Q: The target is a bacterial YdhG-like domain-containing protein: MNNLTIKQDPRMEAKFQSYAEDIRANLLHLRSLIMEVAREEDSITSIEETLKWGEPSYLAKKGSTIRIDWKAKTPDQYAIYFKCTSKLVETFREVYGDIFQYENNRAILFKMGQKVPEKELKDCIHMALRYHELKHLPRLGIEK

The starting minibinder is: QEHFDRELFRRLREEAEALFAEFSEDVRADLRREFRELMQRLAAEGGPTNEEVREEFREFRRDFEEELQ

Folding the sequences together gives this model.
């Protein structure tokens, strides 16, 4: 176990409770994968969990912000969001292809109740949490 | 008294579009979607003052201005 420092916004419990139970369970699963990656990666010594624009958000010192949410306009899906100005989703699409469903260059989408490809998603999370270390490498450091 | 200031949101949209013009068209489409979703959330919550809306927009703007470095 690394010496991970977690800075948690006190509003997070209330935010997760605001979701309906099935939605909350899916989002907490995404949260658990984010925290697993952060704990498993020795170079990540801190992670901030906060609300950005009302969405649960995760940022490591050398990373790009990850957000997770469910949106009422698309009630049958939930998502993990990455900065659309980064190379993240573009790279994920190139590497993982149809393993995931994407929204343009900003998100990976999951249907409610879908079995999540956890290994591949943890790779994506890892790249996001270390984005500024990896952003200058071809395909964010992923070999073909 | 109005809780939702249509003129404020119009001005913020104009400022956002000026920022978005610094990015490629594909990125711009995603940025517009992010801005629209932020504004819809603020309007639907029914509570923010104009100053709170301006503060949310400043945070939004700052996050993407850093990407222009």
């Amino acid at each position: 176990m690394n010496n991970l420092t977690i800075k948690q916004d006190p509003r997070m419990e209330a935010k997760f409770q605001s979701y309906a139970e099935d939605i909350r369970a899916n989002l907490l699963h995404l949260r658990s994968l984010i925290m697993e990656v952060a704990r498993e990666e020795d170079s990540i010594t801190s992670i901030e969990e906060t609300l950005k624009w009302g969405e649960p958000s995760y940022l490591a010192k050398k990373g790009s912000t990850i957000r997770i949410d469910w949106k009422a306009k698309t009630p049958d899906q939930y998502a993990i969001y990455f900065k659309c100005t980064s190379k993240l989703v573009e790279t994920f699409r190139e590497v993982y292809g149809d393993i995931f469903q994407y929204e343009n260059n900003r998100a990976i989408l999951f249907k409610m109740g879908q079995k999540v490809p956890e290994k591949e998603l943890k790779d994506c999370i890892h790249m996001a949490l270390r984005y500024h270390e990896l952003k200058h490498l071809p395909r964010l450091g992923i070999e073909k | 008294q109005e809780h939702f200031d249509r003129e404020l949101f119009r001005r913020l949209r104009e400022e956002a579009e000026a920022l978005f013009a610094e990015f490629s068209e594909d990125v711009r489409a995603d940025l517009r979607r992010e801005f629209r979703e932020l504004m819809q959330r603020l309007a639907a919550e029914g509570g923010p003052t104009n100053e709170e809306v301006r503060e949310e927009f400043r945070e939004f703007r700052r996050d993407f201005e850093e990407e222009l470095q």

A: All structures and outcomes here are computed predictions, untested by experiment.

Q: The first round is R41F. The binder's Arg41 lies against the target's Trp53, hydrogen-bonds to its backbone and forms a salt bridge with Glu55, near the like-charged Lys71. Is the variant predicted to bind less or more avidly than the starting design?

A: About equally avidly, so Arg41 stays. Phe41 rests on the target's Trp53 and Gly54, perhaps just making up for the lost polar bonds.

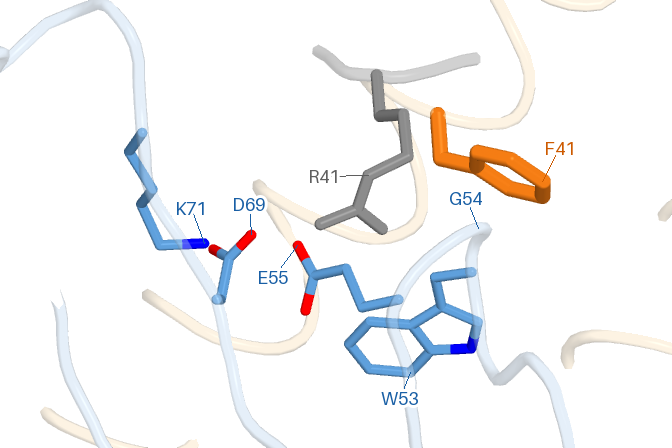
R41F near the target's Trp53, Gly54 and Glu55, with the old side chain gray, the new one orange and target residues blue. The close-ups each come from a single predicted structure, whose polar contacts are dashed; the text counts only contacts that most of the models share.

Q: The binder's Glu67, in helix 3, pairs with the target's Lys83 and hydrogen-bonds to Thr85. How does E67K affect predicted binding?

A: Very negatively. No reliable complex emerges, probably because a salt bridge gives way to repulsion between lysines.

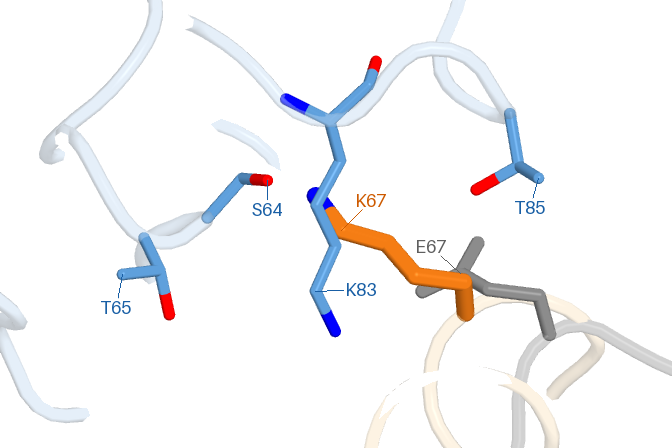
E67K overlaid on the earlier pose, near the target's Lys83 and Thr85.

Q: The binder's loop residue Phe23 leans on the target's Thr85. Which way does F23T move predicted binding?

A: Sharply downward, leaving the binder's placement uncertain. Threonine may be too small to replace the ring.

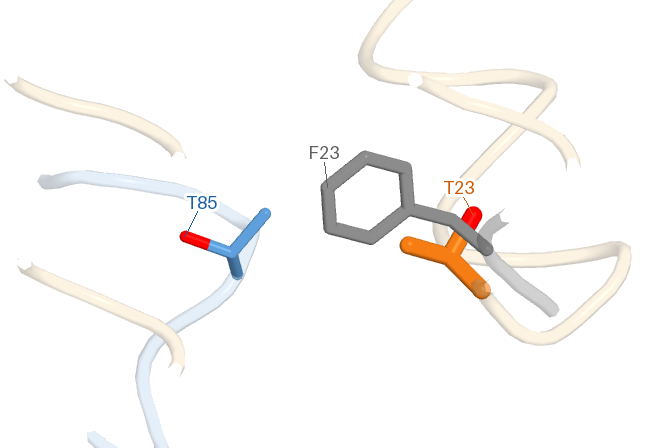
F23T beside the target's Thr85.

Q: The binder's Asp63, in helix 3, pairs with the target's Lys52 and touches Trp53. Would D63F be a predicted upgrade?

A: Yes, a large one, and it is carried forward. Phe63 nestles against the target's Trp53, Thr65, Arg67 and Lys83, with a backbone hydrogen bond to Lys83. Helix 2 gains contacts too. Filling this space with a ring seems worth more than the salt bridge.

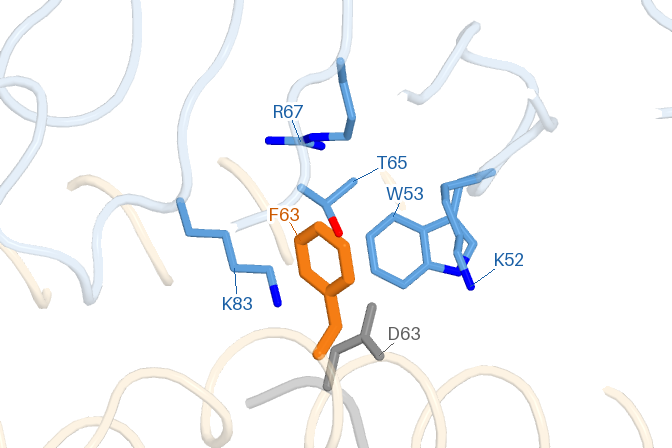
D63F among the target's Lys52, Trp53, Thr65, Arg67 and Lys83.

Q: The binder's Leu38, in helix 2, touches the target's Trp53. Should L38Y bind less or more avidly than the best design so far?

A: Less avidly, the prediction says. Tyr38 still meets that tryptophan, but the binder's Phe64 loses touch with it and Glu59 loses its salt bridge to the target's Lys52. The added bulk may displace helix 3.

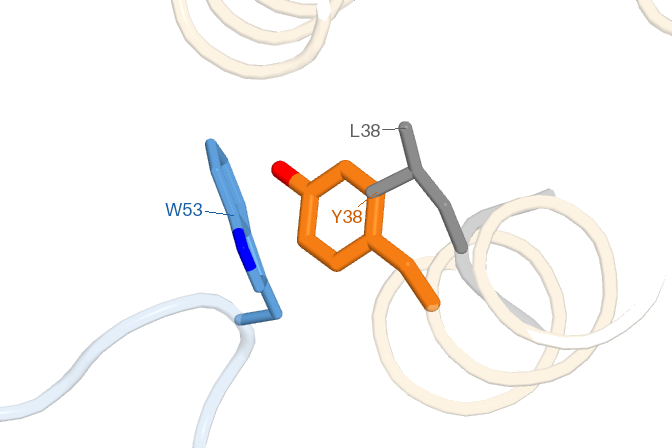
L38Y beside the target's Trp53.

Q: The binder's Gln40 only grazes the target's Lys73. What does Q40N do to modelled binding?

A: Little, and it isn't kept. Asn40 finds no lasting partner, but there was apparently little to lose.

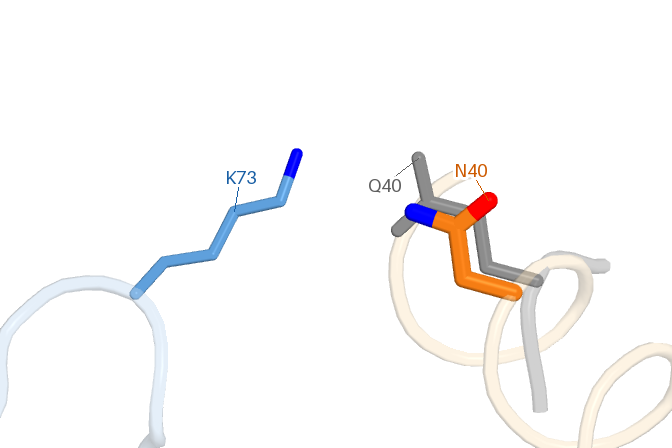
Q40N near the target's Lys73.

Q: The binder's Phe64 sits against the target's Trp53, Cys84 and Thr85, with a backbone hydrogen bond to Thr85. Which direction does predicted binding take with F64H?

A: Downward. His64 merely brushes the target's Cys84 and Thr85. A smaller, more polar ring probably fills this site poorly.

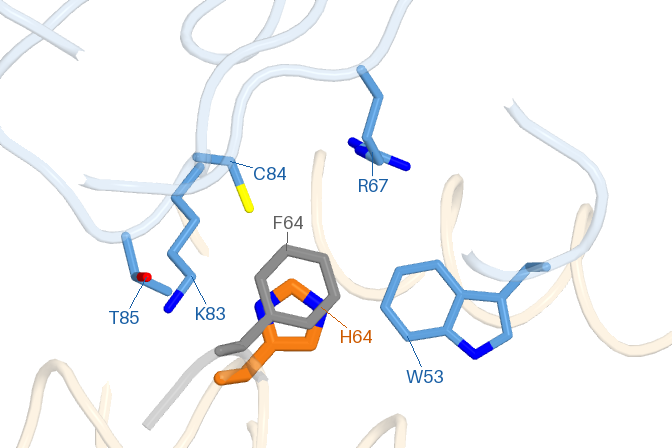
F64H near the target's Trp53, Cys84 and Thr85.

Q: Suppose F63E replaces the binder's ring lying against the target's Trp53, Thr65, Arg67 and Lys83. Is that an expected upgrade?

A: No, a downgrade. Glu63 forms salt bridges with the target's Lys52 and Lys83 and a hydrogen bond to Thr65, yet the helix 2 contacts that came with Phe63 disappear. Both acids tried here trail phenylalanine, suggesting that broad packing matters more than charge pairing.

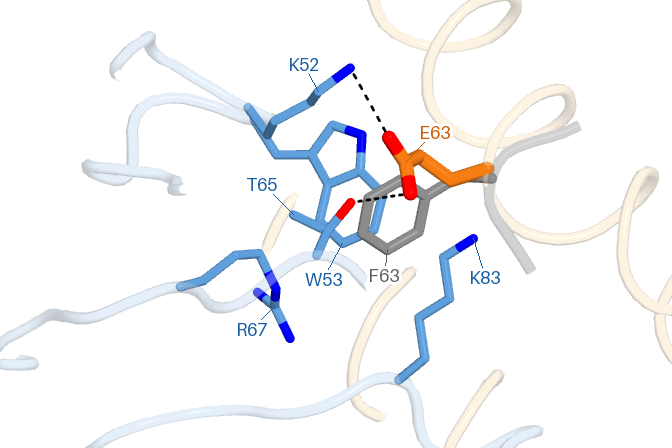
F63E among the target's Lys52, Trp53, Thr65 and Lys83.

Q: The binder's Glu37, in helix 2, forms salt bridges with the target's Lys71 and Arg106, near the like-charged Glu55. Is E37D predicted to bind less or more avidly?

A: Less avidly. Asp37 loses both bridges and scarcely reaches Arg106. The charge is unchanged, so the shorter reach is the likely cause.

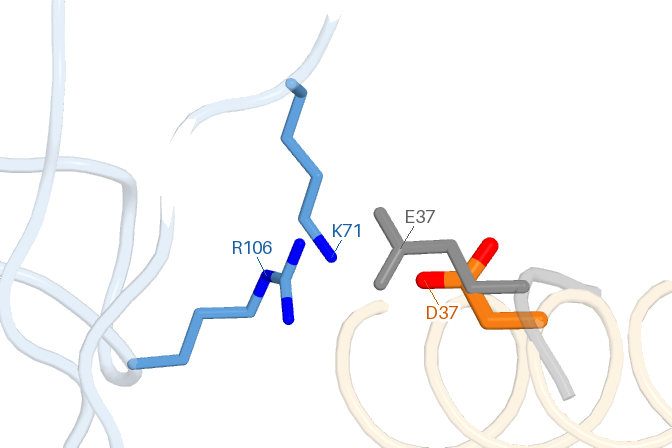
E37D near the target's Lys71 and Arg106.

Q: The binder's Glu67 now pairs with the target's Lys83, hydrogen-bonds to Ser64 and His132, and touches Thr85, Ser86 and Tyr131. How is computed binding affected by E67V?

A: Very negatively, with no dependable docking. Valine adds no repelling charge, so this and the lysine result suggest the acid's own bonds are needed.

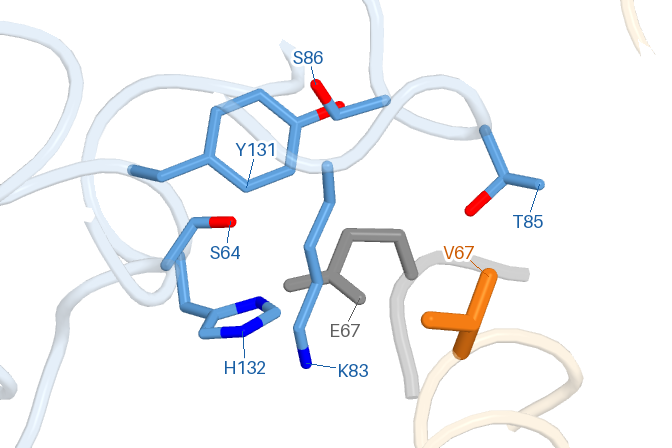
E67V near the target's Ser64, Lys83, Thr85 and His132.

Q: The binder's Asp26 makes a backbone hydrogen bond with the target's Asn104. Does D26E shift predicted binding up or down?

A: Neither, really, so Asp26 stays. Glu26 just skims the target's Asn105, suggesting the lost bond matters little.

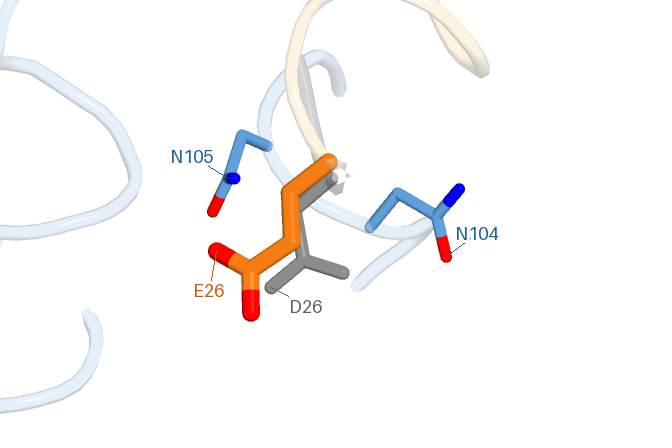
D26E near the target's Asn104 and Asn105.

Q: Suppose F23L goes in where the binder's Phe23 meets the target's Thr85. Would that upgrade modelled binding?

A: No, it is a severe downgrade, with no well-defined bound arrangement. Like threonine, nonpolar leucine cannot stand in for the ring. One contact hardly explains this; Phe23 may also support the binder's fold.

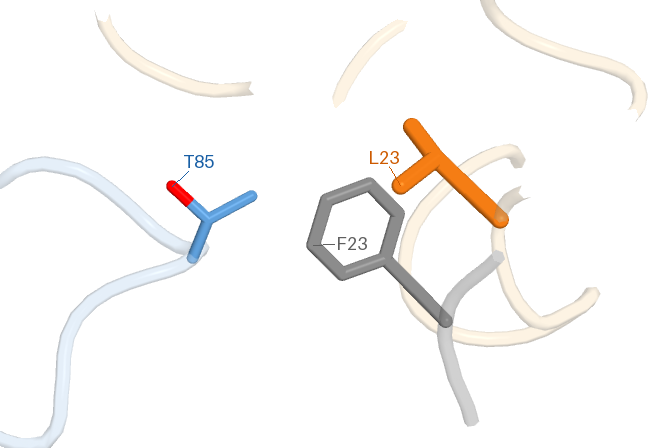
F23L beside the target's Thr85.

Q: The binder's Phe60, in helix 3, rests on the target's Trp53. Is F60I expected to bind less or more avidly?

A: Far less avidly, and the predicted complex becomes unreliable. Branched isoleucine probably cannot reproduce the flat ring's fit against the tryptophan.

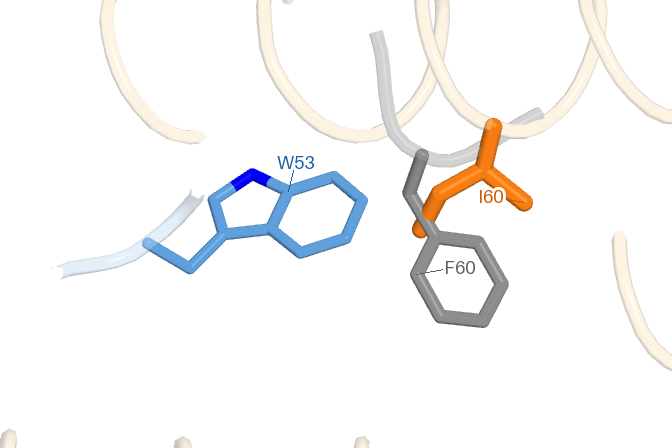
F60I overlaid on the earlier pose, beside the target's Trp53.

Q: How does F64N, replacing the binder's ring on the target's Trp53, Cys84 and Thr85, affect predicted binding?

A: Very negatively. Asn64 retains only a faint touch on Thr85, and helix 2 loses contacts with the target's Cys84, Asn104 and Asn105. The decline from phenylalanine through histidine to asparagine suggests a need for nonpolar bulk.

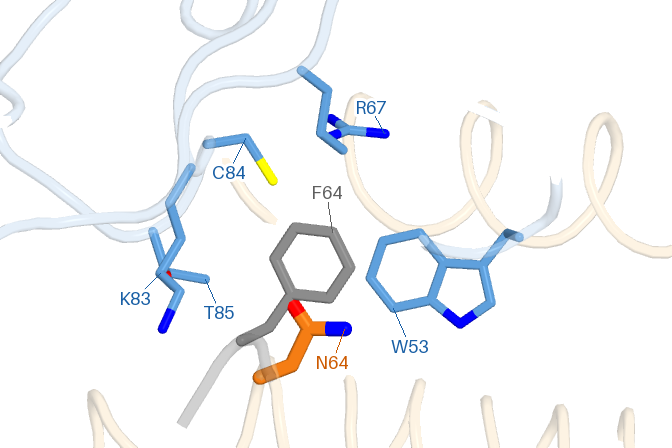
F64N near the target's Trp53, Cys84 and Thr85.

Q: With Phe63 present, the binder's Arg41 touches the target's Trp53 and hydrogen-bonds to its backbone. Which way does R41F move predicted binding now?

A: Upward, and it joins D63F in the best design so far. Phe41 again lies on the target's Trp53 and Gly54. In this background Arg41 already lacked its salt bridge to the target's Glu55, so replacing it may cost less than in the first round.

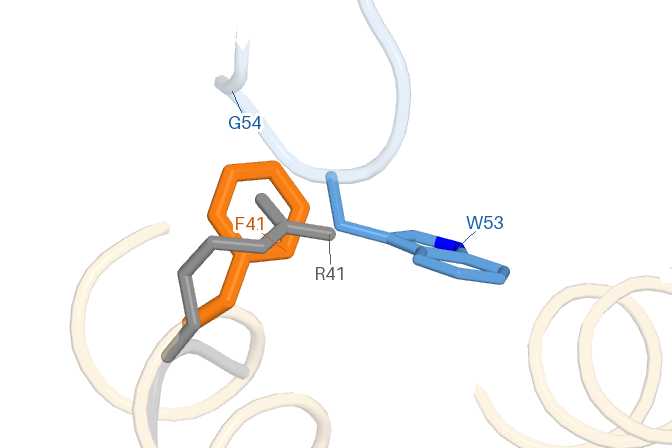
R41F beside the target's Trp53 and Gly54.

Q: The binder's Arg33 pairs with the target's Glu103 and lies against the like-charged Arg106. Would R33M be a predicted upgrade?

A: No, more of a wash, and it isn't kept. Met33 still touches Arg106. Losing an attraction and a repulsion together may even out.

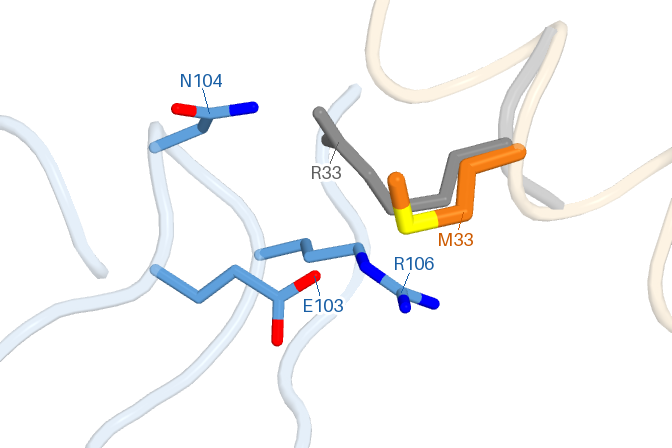
R33M near the target's Glu103 and Arg106.

Q: L38V shortens the binder's Leu38, which touches the target's Trp53. Is modelled binding less or more avid?

A: About equally avid, so Leu38 remains. Val38 keeps the contact. Given the tyrosine result, this position seems to tolerate shrinking better than growing.

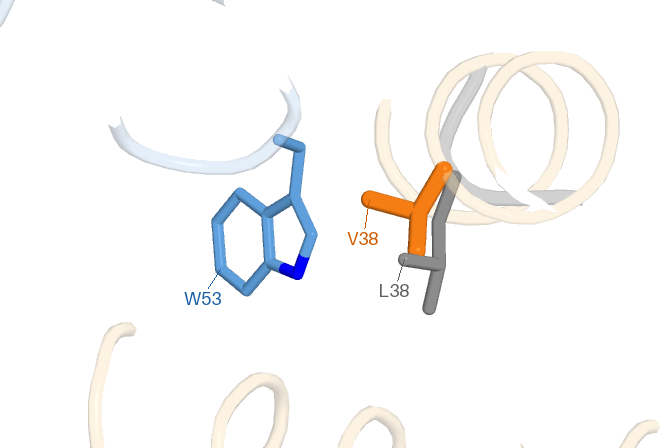
L38V beside the target's Trp53.

Q: The binder's Leu68, at the end of helix 3, hardly reaches the target's Thr85. How does L68Y affect expected binding?

A: Very negatively, with no trustworthy placement on the target. So slight a contact doesn't explain that, though tyrosine might crowd its neighbors.

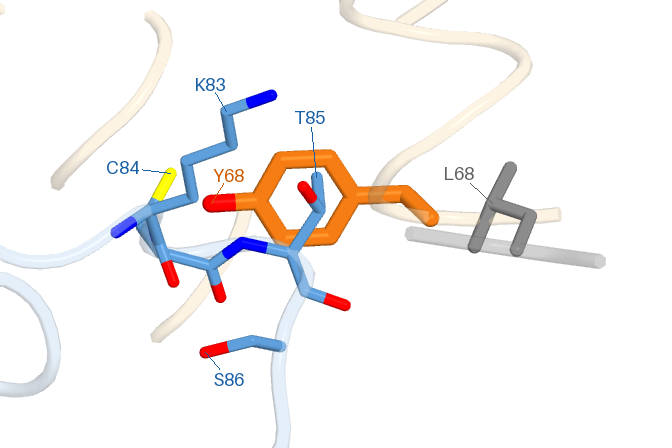
L68Y overlaid on the earlier pose, near the target's Cys84, Thr85 and Ser86.

Q: Which design is best overall?

A: The one carrying D63F and R41F, which has a confidently modelled interface and is predicted to bind far better than the start: QEHFDRELFRRLREEAEALFAEFSEDVRADLRREFRELMQFLAAEGGPTNEEVREEFREFRRFFEEELQ

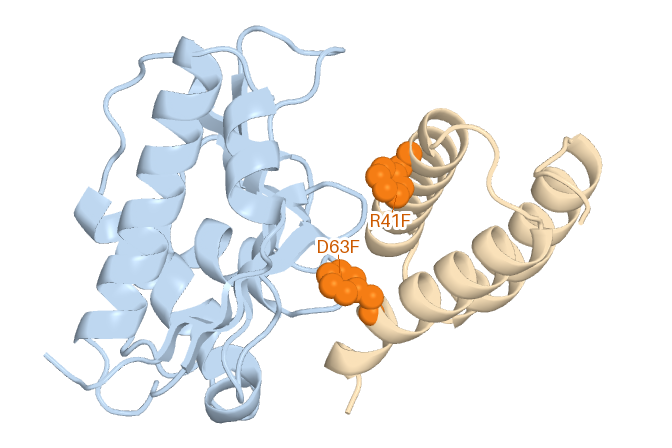
The final complex, with the target pale blue, the binder pale orange and the changed side chains as orange spheres.

Q: What does this target want from a binder?

A: The predictions favor nonpolar packing around the target's Trp53 and its loop from Lys83 to Thr85. On the binder, that means phenylalanine at 23, 60, 63 and 64, and at 41 once Phe63 is present, with modestly sized leucine or valine at 38.

They also favor glutamate at binder position 67, facing the target's Lys83, and at 37, where it reaches the target's Lys71 and Arg106. Binder positions 26, 33 and 40 each tolerate the swap tried there.

The changes to avoid in the binder are smaller or more polar replacements for the rings at 23, 60 and 64, an acid at 63, lysine or valine at 67, aspartate at 37, and tyrosine at 38 or 68.